The target is an ATP-cone domain-containing protein from the Microgenomates group: MRGVYNVKKKSGMTEPFDRSKVAGGVVRAGGTAEIAEQVATEVEAWLPTAAVDETVEAEQIRLKVIEVLKQIDPATAASFEAFKKVAEAGGV

Our starting design is an 85-residue helical minibinder: MSLEEQLVEAIRAAEEEAGREVAEALEIIFRHRAENFPPEEALRRFREFLEEALREHPNPELERPFRALIRVSERLIREARREAQ

Here is the predicted structure of the unmutated complex.
């Protein structure tokens, strides 16, 4: 049985890890569906090494997405980082 | 000036209200789409990005500049459609 992982957000709230949310974020950053699926797969495979009590922080996932994207498609990685800046401005 | 350059100029003008960091981020976001999609689609995807950002990360200070960019994007989308005819 595969483990179920949880994501802890900056708000303190947790939710189940959802690889489709990772893929969706990559597509919103301008990545292709193929790149988005590859990133989601690699992030999901990495979760066991990063989790503490089956929980990973949302920021850890975000940094991992950027790391993976930089290897596959650096331009999409830059766009993904820019998206974070827009989201942070909205939160401030 | 190309349709893509017109949108980049509008993004840069939005710096006055949205701030430099946000304007620089928007330019990166749009240029990535412009490199990977035909002009009409790149503009449409950028408009959709702005609309989603307003919904998910509301900020009164960003609403006016983002809506202005949405209007510019819609105008340029219509121009792209006319040029394709």
């Amino acid at each position: 049985m595969r483990g179920v992982y949880n994501v802890k957000k900056k708000s303190g709230m947790t939710e189940p890890f959802d690889r489709s949310k990772v893929a969706g974020g990559v597509v919103r950053a301008g990545g292709t569906a193929e790149i988005a699926e590859q990133v989601a797969t690699e992030v999901e495979a990495w979760l066991p090494t990063a989790a503490v009590d089956e929980t990973v922080e949302a920021e850890q996932i975000r940094l991992k997405v950027i790391e993976v994207l930089k290897q596959i498609d650096p331009a999409t990685a830059a766009s993904f980082e820019a998206f974070k800046k827009v989201a942070e401005a909205g939160g401030v | 000036m190309s349709l893509e350059e017109q949108l980049v100029e509008a993004i840069r003008a939005a710096e006055e209200e949205a701030g430099r960091e946000v304007a620089e981020a928007l330019e990166i976001i749009f240029r990535h789409r412009a490199e990977n999609f035909p002009p009409e689609e790149a503009l449409r995807r950028f408009r959709e990005f702005l609309e989603e950002a307003l919904r998910e990360h509301p900020n009164p200070e960003l609403e006016r500049p983002f809506r202005a960019l949405i209007r510019v994007s819609e105008r340029l989308i219509r121009e792209a459609r006319r040029e394709a005819q």

The site comprises target residues Val27 to Gly30, a helix from Ala75 to Gly90, and the tail beyond it. Small side chains lie beside hydrophobic Phe83 and Val86 and charged Arg28 and Lys85. All structures and outcomes here are computed, not measured, and real binding may differ.

Each trial edits the best design so far, the reference. Residues are the binder's unless I assign them to the target.

Trial 1 makes the swaps E21D and H57Y. We have no old contacts to consult, because the model cannot place the starting design reliably. Predicted binding stays about the same. The placement remains uncertain, and we keep the start.

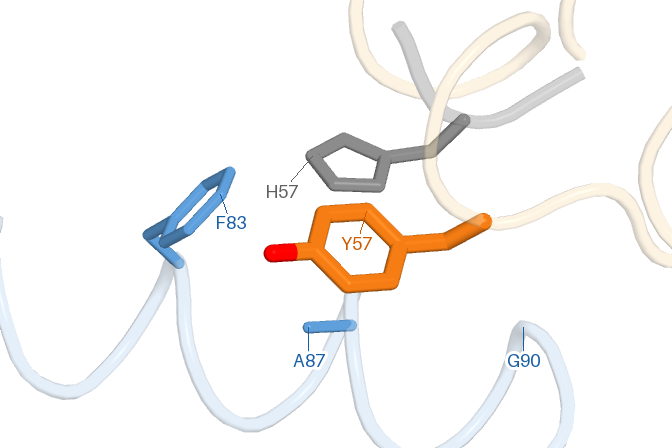
H57Y near target Phe83, Ala87 and Gly90, with the old side chain gray, the new orange and target residues blue. Only one of the repeated predictions is pictured each time, with dashes for its possible hydrogen bonds; the discussion ignores those that don't recur across predictions.

Trial 2 tries E21Q, I29F, A53L and F66H on that same unplaced design. It is predicted to bind worse, with no trustworthy interface to tell us why.

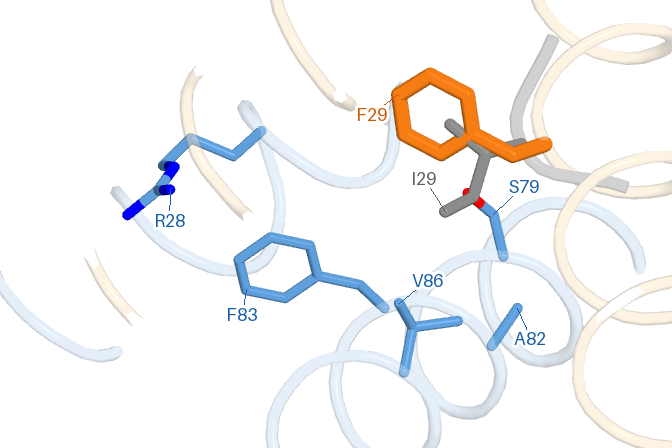
I29F near target Ala82, Phe83 and Val86.

Trial 3, again from the start, combines E21G, A25F, H32R and R33I in helix 2. The modelled interaction gets weaker. Glycine may loosen the helix, but there are still no dependable contacts.

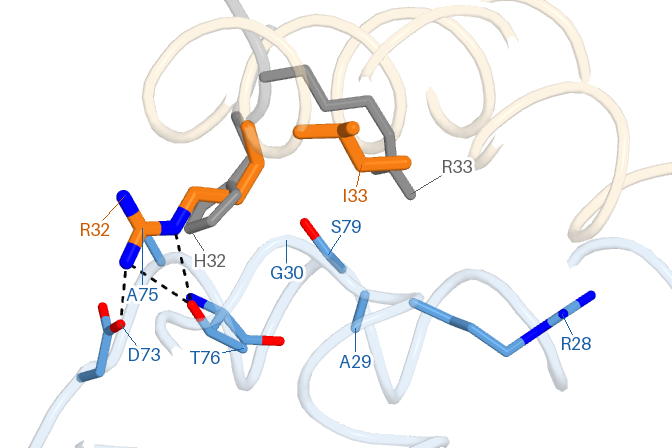
H32R and R33I near target Arg28, Ala29 and Thr76.

Trial 4 changes one loop residue of the start, P58K. This is predicted to stabilize the complex greatly, and it becomes the reference. The binder now has a defined position, with a hydrogen bond between the backbones of Lys58 and target Gly90. Proline is rigid and lacks an amide hydrogen, so removing it may matter more than adding lysine's charge.

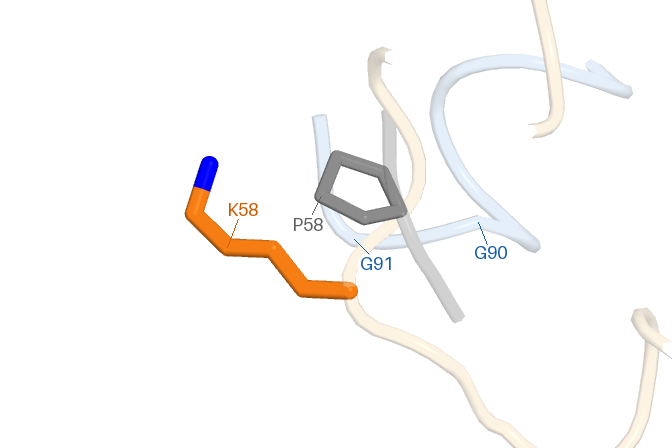
P58K near target Gly90 and Gly91.

Trial 5 is I28M, in helix 2, where isoleucine rests against target Ala78 and Ala82. The design is much less likely to bind, by the model. Methionine meets the same alanines, so the contacts don't explain it. Perhaps a long, flexible chain fits these small residues poorly.

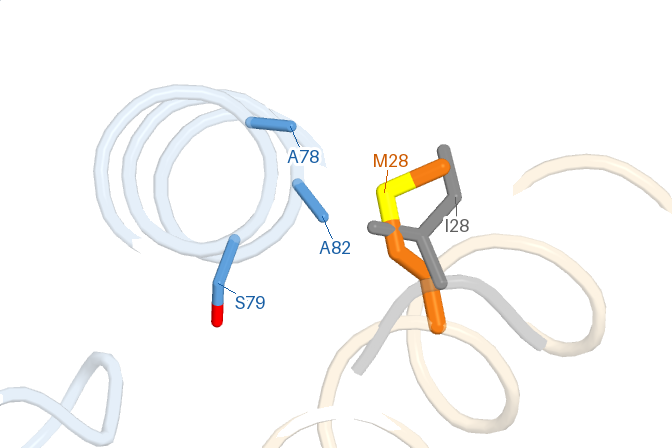
I28M near target Ala78, Ser79 and Ala82.

Trial 6 brings A25V, E52M, E56M and F66I. Ala25 lies against target Ala82 and Phe66 against target Val86, while the glutamates graze target Arg28 and Val92. The swaps are expected to reduce affinity sharply, and the binder loses its defined position. Crowding at 25 or lost aromatic packing at 66 could contribute.

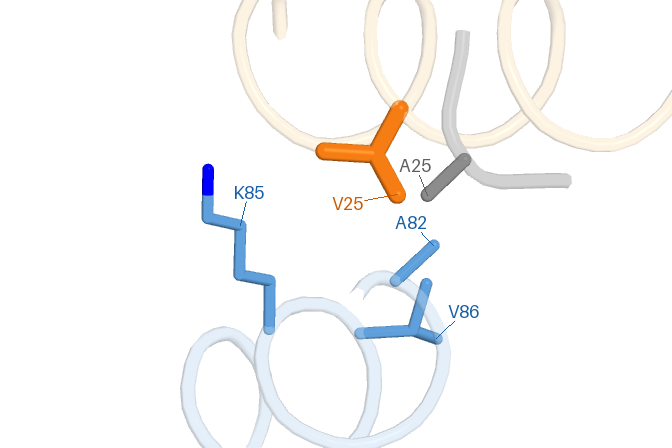
A25V near target Ala82, Lys85 and Val86.

Trial 7 pairs E21D with I29T, where the old residues contact target Lys85 and Ala82, respectively. The modelled interaction gets far weaker, and no reliable placement survives. I suspect polar threonine in a nonpolar contact, though neither swap is isolated.

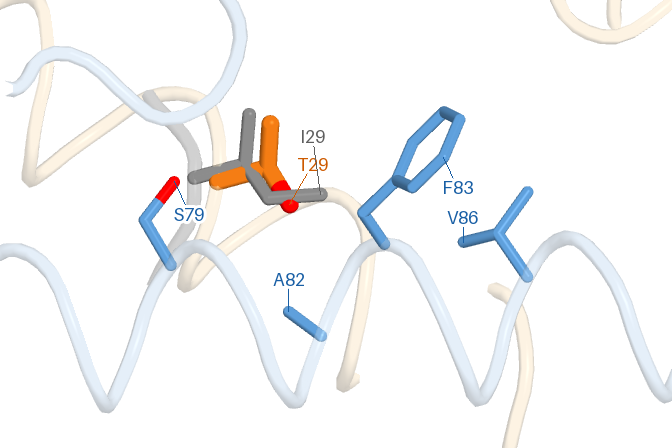
I29T near target Ala82, Phe83 and Val86.

In trial 8 we have V22I and I28V. Val22 just brushes target Ala89, and Ile28 covers target Ala78 and Ala82. The pair is predicted to destabilize the complex. Ile22 meets target Ala89 more fully and Val28 keeps its partners, but Asn59 loses its backbone hydrogen bond to target Gly90, suggesting a shifted fit.

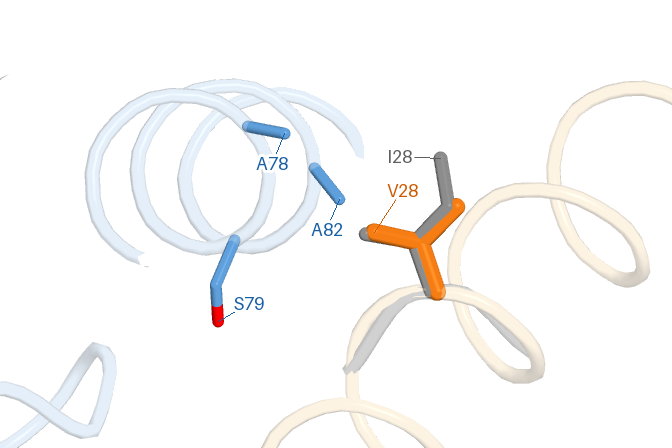
I28V near target Ala78, Ser79 and Ala82.

Trial 9, I29R with K58P, changes the residues that touch target Ala82 and bond to target Gly90. This design is predicted to bind far worse, and cannot be placed with confidence. Restoring proline reverses trial 4, and a charge at 29 may add to the cost.

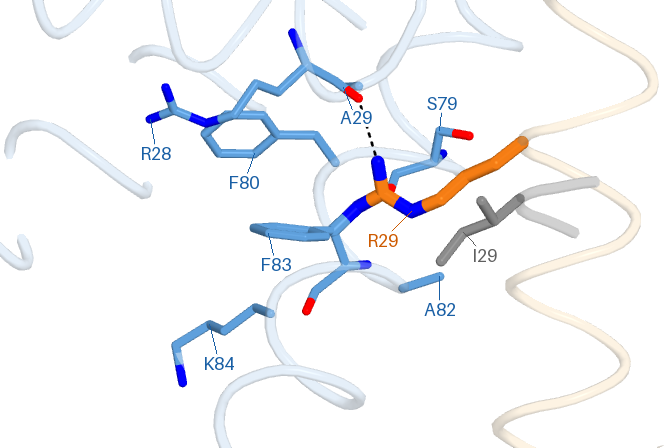
I29R near target Arg28, Ala82 and Phe83.

Trial 10 makes E21T and A25S, at positions facing target Lys85 and Ala82. Together they are expected to enhance affinity, and both join the reference. Each keeps its partner, and His57 now reaches target Val86. These small hydroxyl-bearing side chains may let the helix settle better, but we cannot divide the credit.

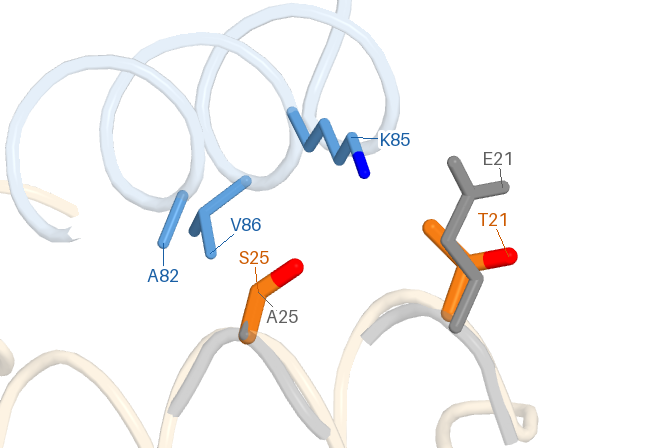
A25S and E21T near target Ala82, Lys85 and Val86.

Trial 11 is N59A. This loop asparagine hydrogen-bonds to the backbone of target Ala89, and lies against target Gly90 with a bond between their backbones. By the model, binding becomes less likely. Alanine keeps the links to target Gly90 but loses the bond to target Ala89, and His57 leaves target Val86. The side-chain amide probably helps anchor the loop.

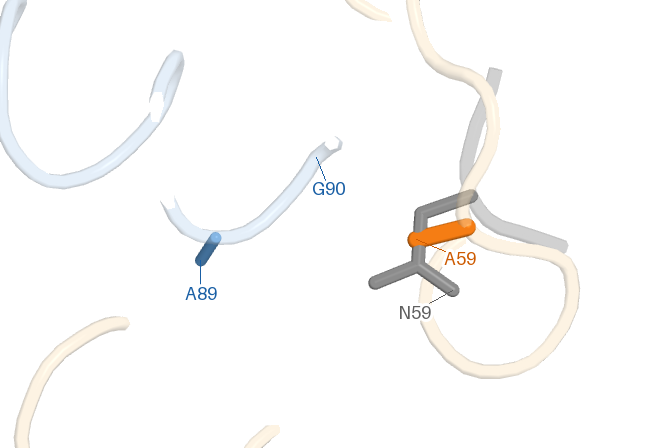
N59A near target Ala89 and Gly90.

Trial 12, F49Y, adds a hydroxyl to a helix 3 ring that contacts target Phe83 and Val86. Expected affinity hardly moves, so the reference stands. Tyr49 retains only target Phe83, His57 leaves target Val86, and Glu56 loses its salt bridge with target Arg28. Those contacts seem dispensable here.

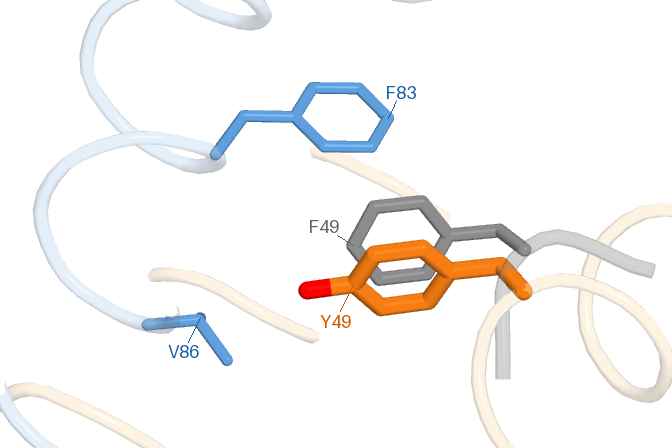
F49Y near target Phe83 and Val86.

Trial 13 combines I29V, E56T, K58E and N59I. Ile29 sits against target Ala82 and Phe83, Glu56 pairs with target Arg28, and the loop residues bond to the target backbone at Ala89 and Gly90. The set is predicted to destabilize the complex severely. The placement becomes uncertain, possibly because packing and polar anchors are disturbed at once.

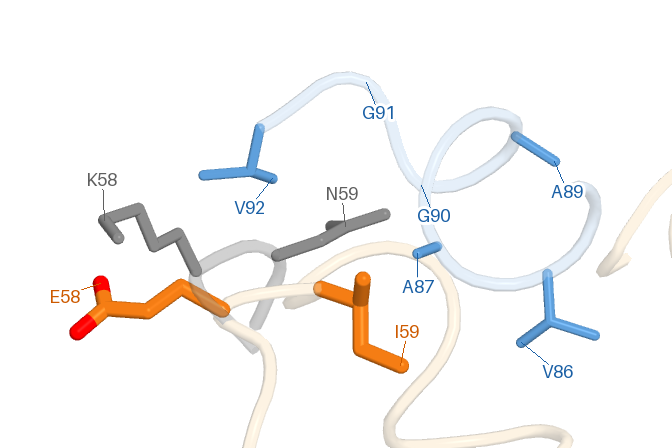
N59I and K58E near target Ala89, Gly90 and Gly91.

Trial 14 introduces F30M, R33L, A53I and N59A. Phe30 and Ala53 have no lasting target contact, Arg33 bonds to the backbone of target Arg28, and Asn59 holds target Ala89 and Gly90. The modelled interaction gets stronger, and we carry all four forward.

Ile53 now reaches target Ala87, and His32 gains a hydrogen bond to the backbone of target Ala29. Met30 has no steady partner, Leu33 only skims target Arg28, and Ala59 simply rests on target Gly90. The Glu56 salt bridge and the His57 contact with target Val86 disappear. Since N59A alone is unfavorable, the gain probably depends on the other swaps, perhaps through new hydrophobic packing at 53.

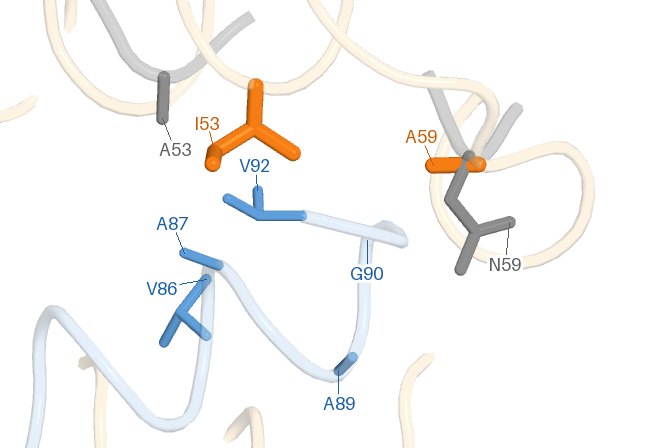
N59A and A53I near target Ala87, Ala89 and Gly90.

Trial 15 puts E4A and E16P into helix 1, where neither glutamate steadily engages the target. Predicted binding is essentially unchanged, and neither is kept. Phe49 gains contact with target Arg28, but the new residues stay off the interface, which may explain the indifference.

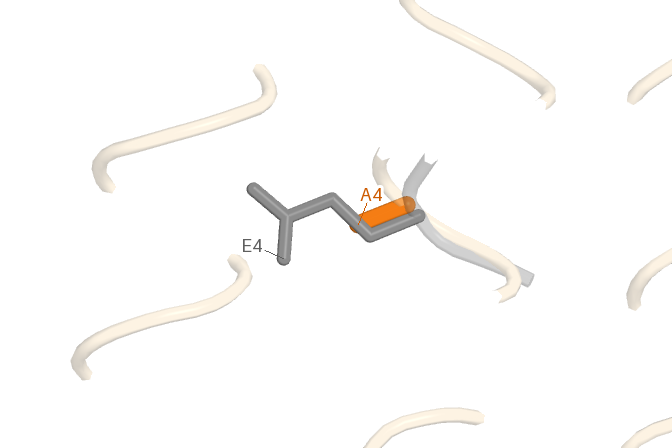
E4A, with no target residue close enough to draw.

Trial 16 tries I53V, K58Q, L62K and F66Y. Ile53, Leu62 and Phe66 meet target Ala87, Ala89 and Val86, respectively, while Lys58 by now only grazes target Gly90 and Gly91. The result is predicted to bind worse. Lys62 keeps its partner and Gln58 skims target Gly90, but Val53 and Tyr66 merely brush target Val86 and Gly90. Looser hydrophobic packing is a plausible cause.

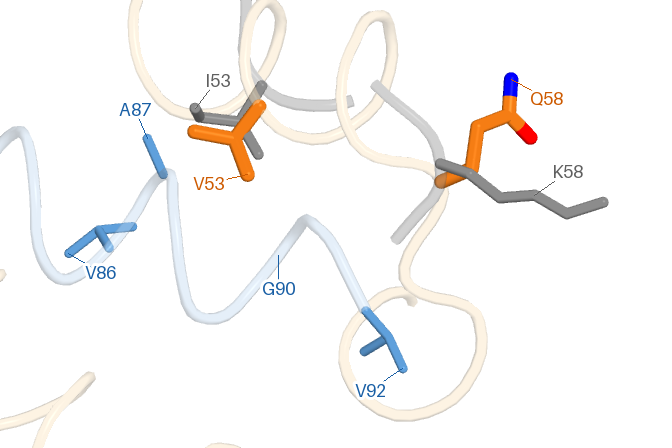
I53V and K58Q near target Val86, Ala87 and Gly90.

Trial 17 takes E16P alone, away from the interface. The modelled interaction holds about level, and the reference stays. Proline finds no target partner either. It usually disrupts helices, so I would read this tolerance cautiously.

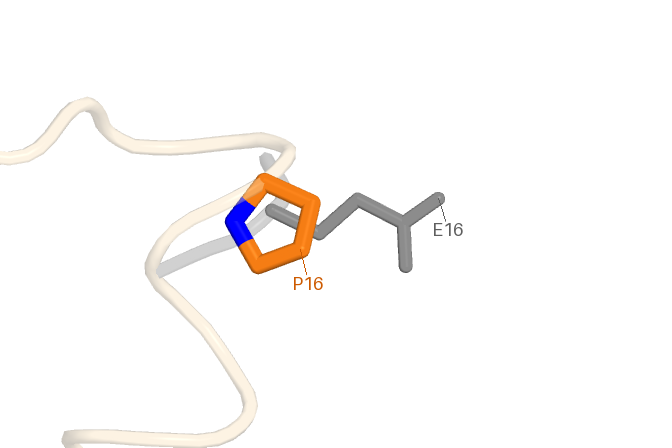
E16P, with no target residue close enough to draw.

Trial 18 is I29M, where isoleucine lies across target Ala82 and Phe83. The swap is expected to reduce affinity greatly. Methionine touches the same residues, leaving the loss unexplained by contacts. As at 28, isoleucine's stiffer, branched shape may be what counts.

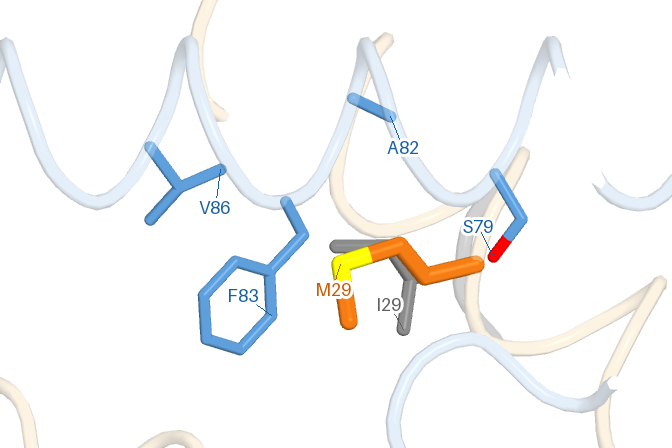
I29M near target Ala82, Phe83 and Val86.

Trial 19 makes R45T and F49I. Arg45 lightly touches target Val27 and Arg28, and Phe49 spans target Phe83 and Val86. By the model, this design is far less likely to bind. Thr45 grazes target Arg28, and Ile49 keeps only target Phe83. Ile53 moves from target Ala87 to target Phe83, with His57 taking its place, and His32 loses its bond to target Ala29 as Asn36 gains one to target Gly30. Tyr49 also gives up target Val86, with little effect, so the missing ring is a better suspect than that contact, though R45T may contribute.

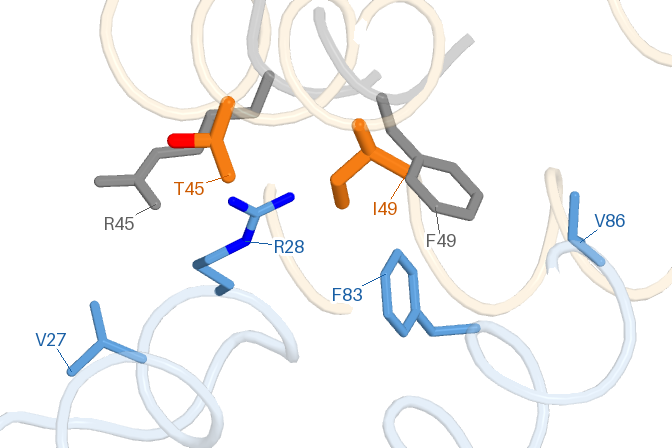
F49I and R45T near target Val27, Arg28, Phe83 and Val86.

The best design overall comes from trial 14. It carries E21T, A25S, F30M, R33L, A53I, P58K and N59A, and is predicted to bind far better than the start, with a confidently modelled interface: MSLEEQLVEAIRAAEEEAGRTVAESLEIIMRHLAENFPPEEALRRFREFLEEILREHKAPELERPFRALIRVSERLIREARREAQ

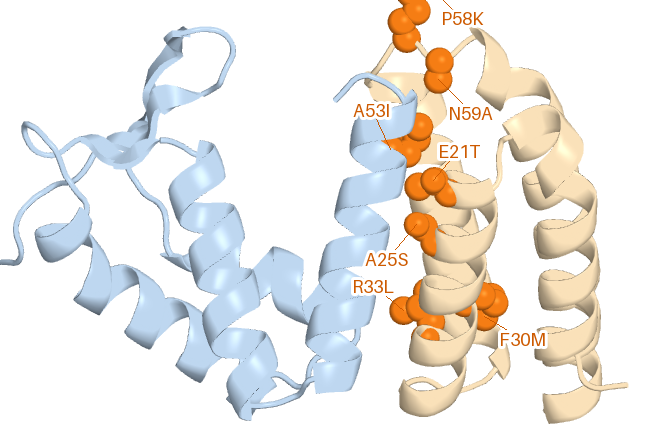
The final complex, target pale blue and binder pale orange, with side chains that differ from the start as orange spheres.

So what does this target want? The predictions favor a closely fitted, mostly hydrophobic surface along its last helix. Small Thr21 and Ser25 meet target Lys85 and Ala82, and isoleucines at 28 and 29 cover the patch around target Ala82 and Phe83. An aromatic ring at 49 lies on target Phe83 and joins Leu26 and Phe66 around target Val86. Farther along, Ile53, Leu62 and Ala59 meet target Ala87, Ala89 and Gly90. At the edge, His32 hydrogen-bonds to target Ala29 and Thr76, Phe37 rests on target Gly30, and Glu52 pairs with target Arg28, although no trial isolates these three.

The clearest things to avoid, by the model, are proline at 58 and methionine at 28 or 29. Combined swaps also argue, less directly, against polar or charged residues at 29, losing the ring at 49, and replacing Phe66 or shrinking Ile53.